# Designing a nanobody against a YcfA-like protein

The target is a YcfA-like protein, possibly a single domain of it. The site spans a set of strands, an adjoining loop and one face of a helix, mixing charged and hydrophobic side chains.

Target sequence: MPKLPRLTAKEAEKLLFDADFILLRTQGSHRIYLKNEIRVVVPFHSGKIRHPKITKQVIKAIEETNQ

Starting nanobody, 126 residues: QVQLVESGGGLVQAGGSLRLSCAASGRSISEYYFGWFRQAPGKEREIVGAIAEGGDYTYYADSVRGRVTISRDYAQNTVYLQMNSLKPEDTAVYYCAAVDPGSSFRIDRDGDYDYWGQGTQVTVSS

The predicted pose of the binder on its target:
């Protein structure tokens, strides 16, 4: 079973920018990205993103932009 | 938990205007991202528009763009949907919905919103 990549917050941001998301705003330690109707929240801390659900949400959001 | 109650629906002639209200209780409207949805008979529920928790971003569906405005009243803890230039195709039950702005979601996906009102009927006669 393939594993989801472990991403840092900066790596997630790069993937989002490469998919034409924009940084909408920063709220505390969280950055909020938007493309069309798809809103993604990434917590910015050092190291890998701690909750795998957040990495899954980033990847899912990018995949949904191709629909 | 936040409770949402819509009001302001009714019968209006085409070309008219109507303001819907979404009164929140239990929590401040500043804690949530709000969406207005509508469902016409025999159709899927669809986004009308949305407003960010800080009021600094709004979204409107193409079918209503330029004819609707969403606003907040923090003193009354209420979100409004102002609708102008109403058309018979705007006839629907209108719903107010809320979601935690700390999560990721699609603005236009009703299944991503956690809290819902019971709806208010808007009927636009020709």
């Amino acid at each position: 079973m393939p594993k989801l990549p472990r991403l840092t917050a900066k790596e997630a941001e790069k993937l989002l920018f490469d998919a034409d998301f924009i940084l909408l705003r920063t709220q505390g330690s969280h950055r909020i990205y938007l493309k069309n109707e798809i809103r993604v929240v990434v917590p910015f801390h050092s190291g890998k993103i701690r909750h795998p659900k957040i990495t899954k949400q980033v990847i899912k959001a990018i995949e949904e932009t191709n629909q | 938990q936040v409770q949402l109650v819509e009001s302001g629906g009714g019968l209006v002639q085409a070309g008219g205007s109507l303001r819907l209200s979404c009164a929140a209780s239990g929590r401040s409207i500043s804690e949530y991202y709000f969406g207005w949805f509508r469902q016409a008979p025999g159709k899927e529920r669809e986004i009308v528009g949305a407003i960010a928790e800080g009021g600094d971003y709004t979204y409107y569906a193409d079918s209503v763009r330029g004819r609707v405005t969403i606003s907040r009243d923090y003193a009354q803890n209420t979100v409004y949907l102002q609708m102008n230039s109403l058309k018979p195709e705007d006839t629907a039950v209108y719903y107010c919905a809320a979601v935690d702005p700390g999560s990721s979601f699609r603005i236009d996906r009703d299944g991503d919103y956690d809290y819902w009102g019971q709806g208010t009927q808007v009927t636009v006669s020709s």

Numbering runs sequentially along each chain and follows no antibody scheme. All structures and binding effects here are computed predictions, not measurements. Each round mutates the nanobody and compares it with the baseline, the best design so far.

## Round 1

What does F105→Y/I107→R do in CDR3?

Result: The modelled interaction gets much weaker. In the baseline, F105 and I107 lie against target R39 and E37 respectively, pairing with them through backbone hydrogen bonds. More polar side chains may disturb this pairing, but the variant cannot be placed reliably, and neither mutation is tested alone.

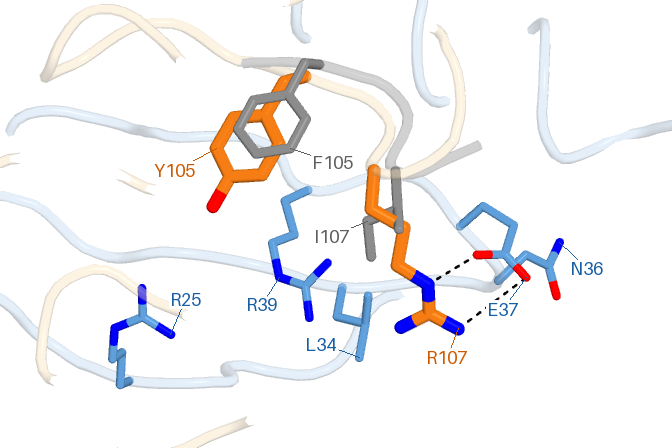
F105→Y/I107→R near target E37 and R39, with old side chains gray, new ones orange and target residues blue. Here and below, any dashes link polar atoms that lie close in one sampled model; the text follows the consensus of the predictions, so the two can differ.

## Round 2

How does P101→K in CDR3 fare?

Result: The modelled interaction weakens. P101 makes a backbone hydrogen bond to target R39. Lysine could keep that bond, but no dependable pose emerges to explain the loss.

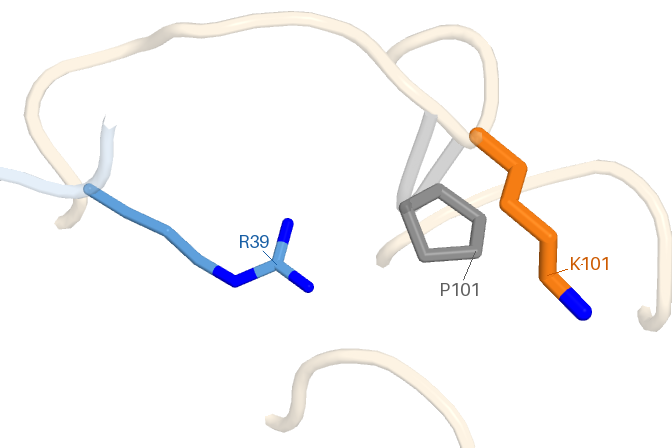
P101→K beside target R39.

## Round 3

What happens with I107→K alone?

Result: The modelled interaction is far weaker. Lysine might seem a natural partner for target E37, yet the binding geometry becomes uncertain. Isoleucine's branched shape, which favors an extended backbone, may matter more than an opposite charge.

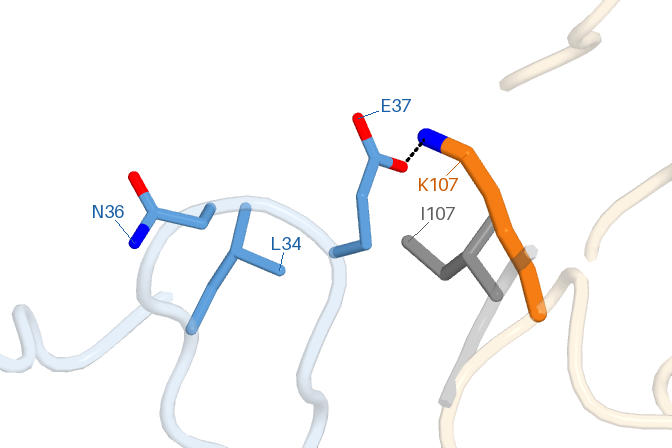
I107→K near target L34, N36 and E37.

## Round 4

What follows from D56→Q in CDR2?

Result: The modelled interaction gets weaker. D56 forms a salt bridge with target R25, which neutral glutamine cannot do. That is a plausible cause, although the variant has no trustworthy pose.

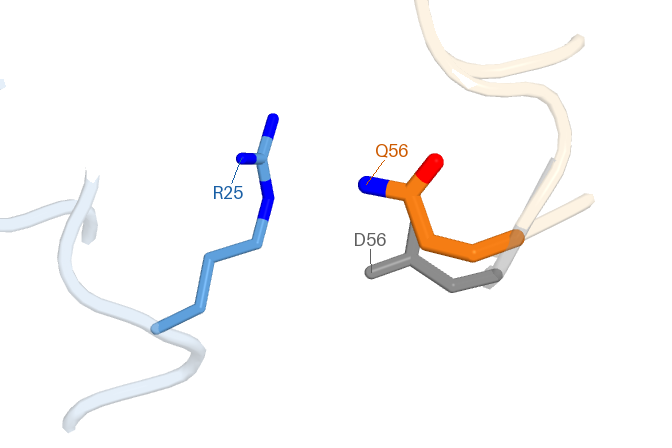
D56→Q beside target R25.

## Round 5

How does CDR3 respond to S104→L/R106→Y?

Result: A weaker modelled interaction follows. S104 hydrogen-bonds to the backbone of target V41 and rests against Q57, while R106 forms a salt bridge with target E37 and contacts I38. The pair removes both serine's hydroxyl and arginine's charge. The new placement is uncertain, and the two effects cannot be separated.

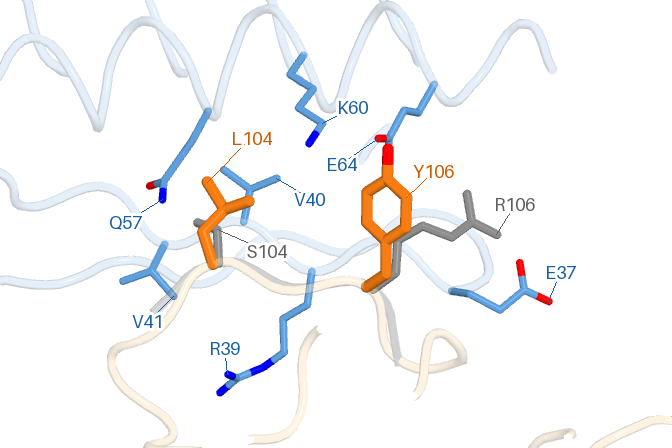
S104→L/R106→Y laid onto the earlier design's pose, near target E37, V41, Q57 and E64.

## Round 6

What is the effect of D108→N in CDR3?

Result: The modelled interaction loses strength. D108 sits against target E37, another negative residue, so a neutral amide might have relieved repulsion. Instead, no reliable pose is found, and the contacts do not explain why.

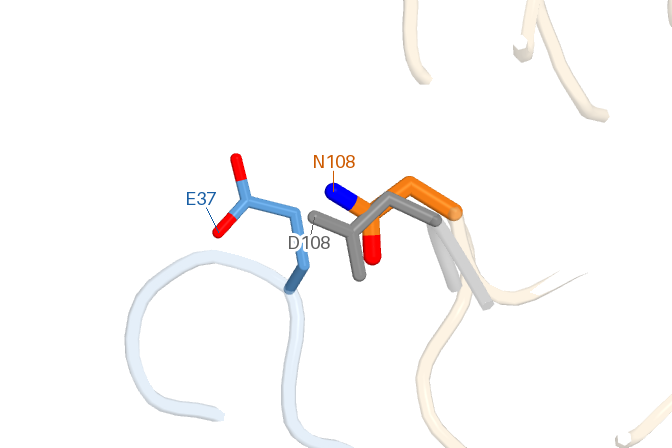
D108→N beside target E37.

## Round 7

What does E53→D change in CDR2?

Result: The modelled interaction stays about the same. E53 forms salt bridges with target R25 and R39, whereas the shorter aspartate only grazes them and Q27. A new backbone hydrogen bond from binder S103 to target R39 may compensate. The baseline keeps E53.

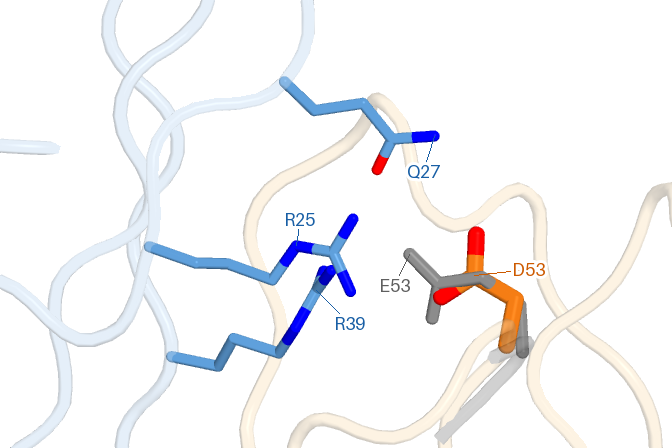
E53→D among target R25, Q27 and R39.

## Round 8

What comes of Y33→F/Y57→F, in CDR1 and CDR2?

Result: The modelled interaction gets stronger. Each ring loses its hydroxyl. F33 still lies against target R39, and F57 keeps its contact with target L34 while adding L24, a hydrophobic patch suited to an aromatic ring. Binder R106 also gains a salt bridge with target E64. Neither mutation can take sole credit here, and both enter the baseline.

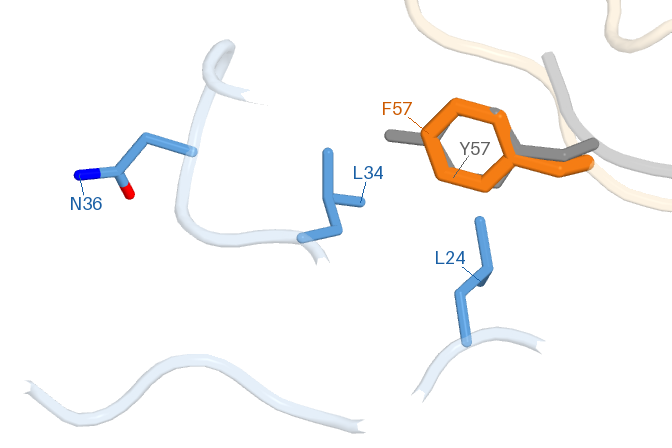
Y57→F near target L24, L34 and N36.

## Round 9

How does G54→A in CDR2 turn out?

Result: The modelled interaction strengthens, and A54 is carried forward. Both glycine and alanine only brush target R25, so the contacts do not account for the gain. Alanine may steady the loop by limiting backbone freedom.

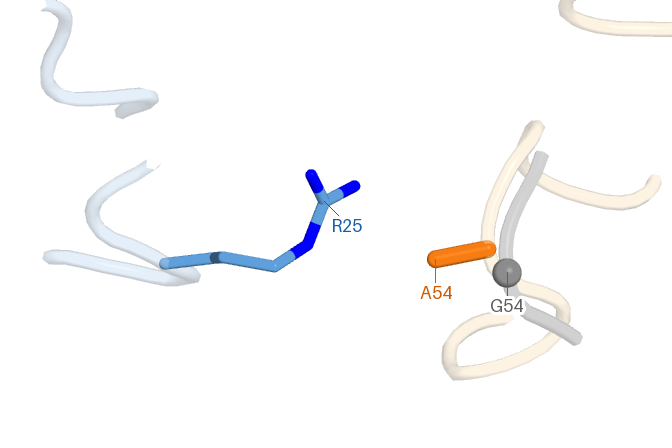
G54→A beside target R25.

## Round 10

What does S104→T do in CDR3?

Result: The modelled interaction becomes much weaker. Threonine keeps the hydrogen bond to the backbone of target V41 and the contact with Q57, and also meets V40. No lost contact explains the drop, though the extra methyl may crowd a tight spot.

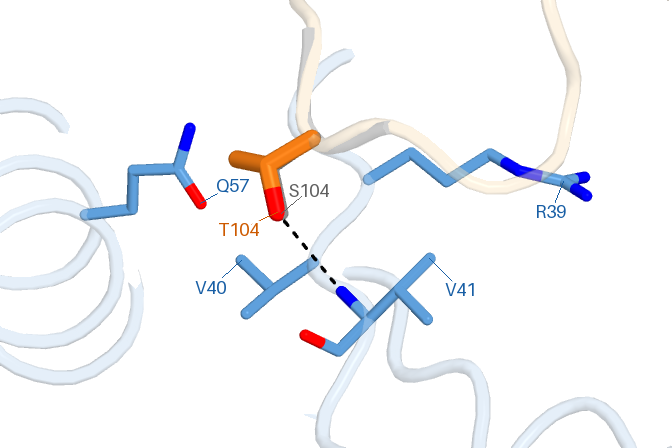
S104→T among target V40, V41 and Q57.

## Round 11

What happens with G102→F in CDR3?

Result: The modelled interaction weakens. Glycine hardly reaches target V41, while phenylalanine settles against target Q27 and H30, and binder F33 registers contact with target R39. The added contact brings no net benefit, perhaps because the loop relies on glycine's flexibility.

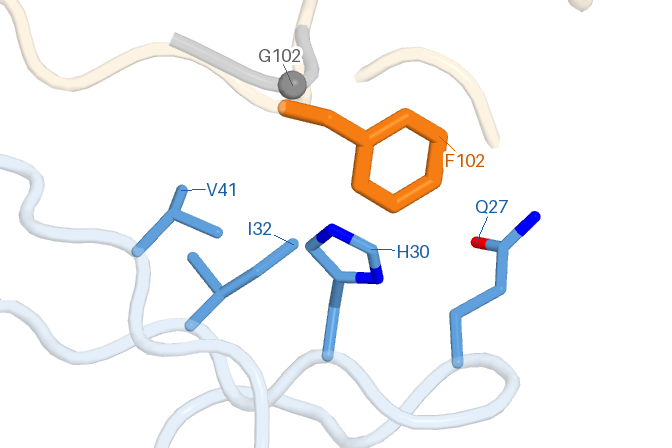
G102→F near target Q27, H30 and V41.

## Round 12

How does R106→M in CDR3 fare?

Result: The modelled interaction is far weaker. R106 now bridges target E37 and E64 while lying against I38. Methionine offers a long hydrophobic chain but no charge, and leaves the pose unresolved. Together with round 5, this suggests that the positive charge matters.

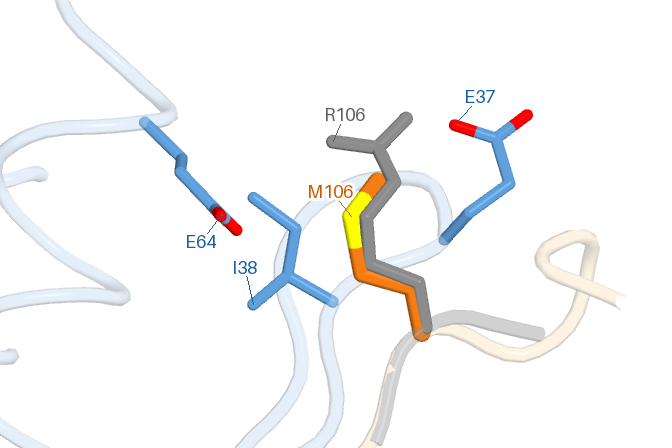
R106→M near target E37, I38 and E64.

## Round 13

What follows from S104→A in CDR3?

Result: A much weaker modelled interaction results. Alanine lacks serine's hydroxyl, and the hydrogen bond to target V41 disappears. The nanobody takes a different pose, with A104 against target V42 and I54. Since threonine also fares poorly, this position seems to need both a hydroxyl and small size.

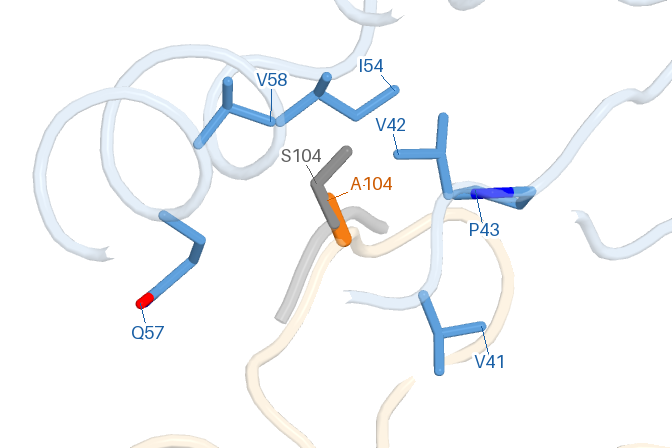
S104→A with the old binder laid onto the new pose, near target V41, V42, I54 and Q57.

## Round 14

How does CDR3 respond to S103→D/I107→E?

Result: The modelled interaction weakens sharply, with no dependable pose. S103 only skims target R39 and V41, while I107 pairs with target E37, which a glutamate could repel. The effects are not separable, but every variant with a charge of either sign at 107 has fared poorly.

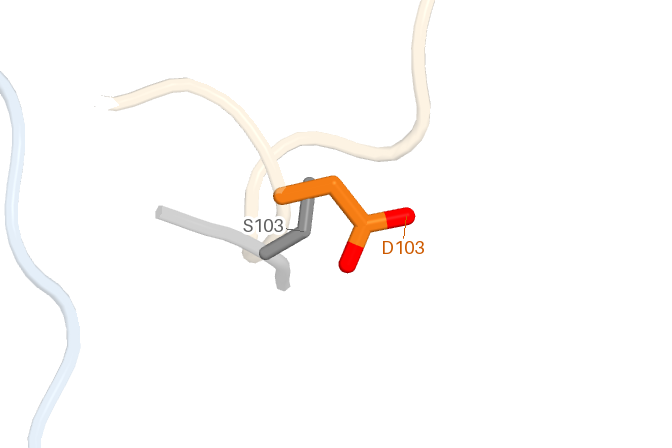
S103→D laid onto the earlier design's pose, with no target residue close enough to draw.

## Round 15

What is the effect of F57→Y in CDR2?

Result: The modelled interaction is essentially unchanged. Both rings contact target L24 and L34, so the hydroxyl appears unimportant. This hints that round 8's gain owes more to F33, although the baseline has since acquired A54. F57 stays.

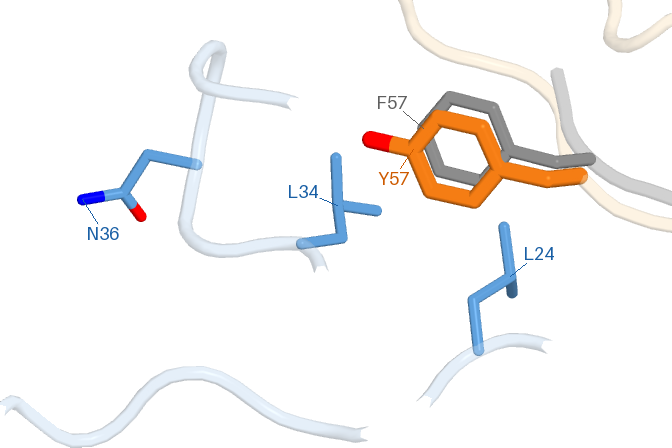
F57→Y near target L24, L34 and N36.

## Round 16

What does P101→K do on the current baseline?

Result: The modelled interaction gets stronger, and K101 is kept. Its backbone preserves the hydrogen bond to target R39, while binder F33 and A54 now nestle against target R39 and R25 respectively. Lysine adds no salt bridge, so the benefit may be indirect. The same mutation weakened the modelled interaction in round 2, so its effect appears to depend on the intervening changes.

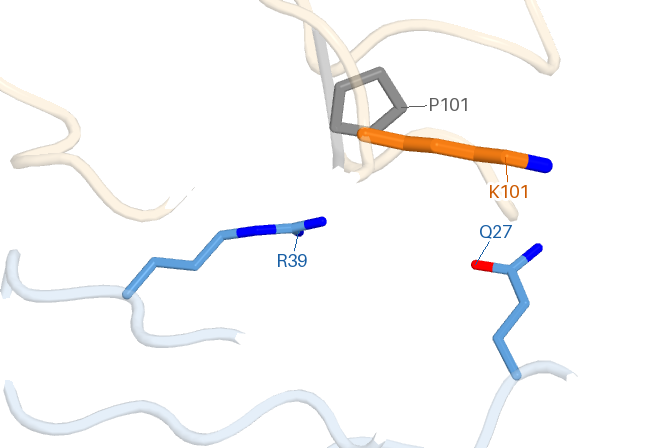
P101→K near target Q27 and R39.

## The final design

The best design carries Y33→F/G54→A/Y57→F/P101→K. Its modelled interaction is much stronger than the starting design's, and the interface is predicted with moderate confidence.

Final sequence: QVQLVESGGGLVQAGGSLRLSCAASGRSISEYFFGWFRQAPGKEREIVGAIAEAGDFTYYADSVRGRVTISRDYAQNTVYLQMNSLKPEDTAVYYCAAVDKGSSFRIDRDGDYDYWGQGTQVTVSS

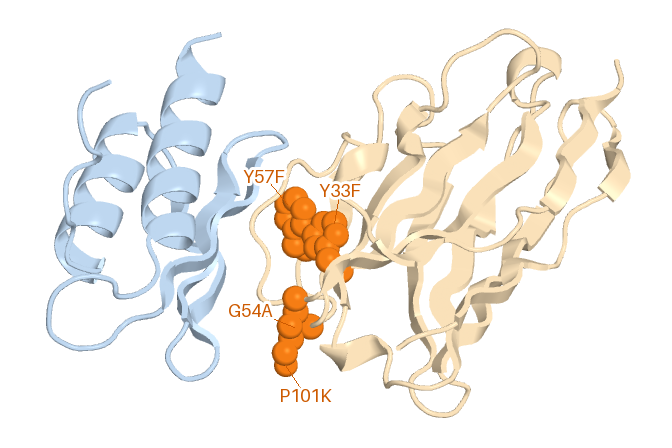
The final complex, with the target pale blue, the binder pale orange and side chains that differ from the start as orange spheres.

## What does this target want from a binder?

The predictions favor a CDR3 that pairs with the target's backbone through F105 and I107, at target R39 and E37. They also favor serine at 104, bonded to target V41, and arginine at 106, bridging target E37 and E64.

In CDR2, they favor acidic residues at 53 and 56 facing the target's arginines, alanine at 54, and either phenylalanine or tyrosine at 57 over target L24 and L34. Y59 hydrogen-bonds to target E37 and R109 bridges to target E64, though neither was varied. F33 against target R39 is a likely contributor, and K101 helps only on the later baseline.

The predictions argue against charge at 107, a bulky ring at 102, even modest changes to S104, and neutralizing D56, R106 or D108, even though D108 sits beside a like charge on the target.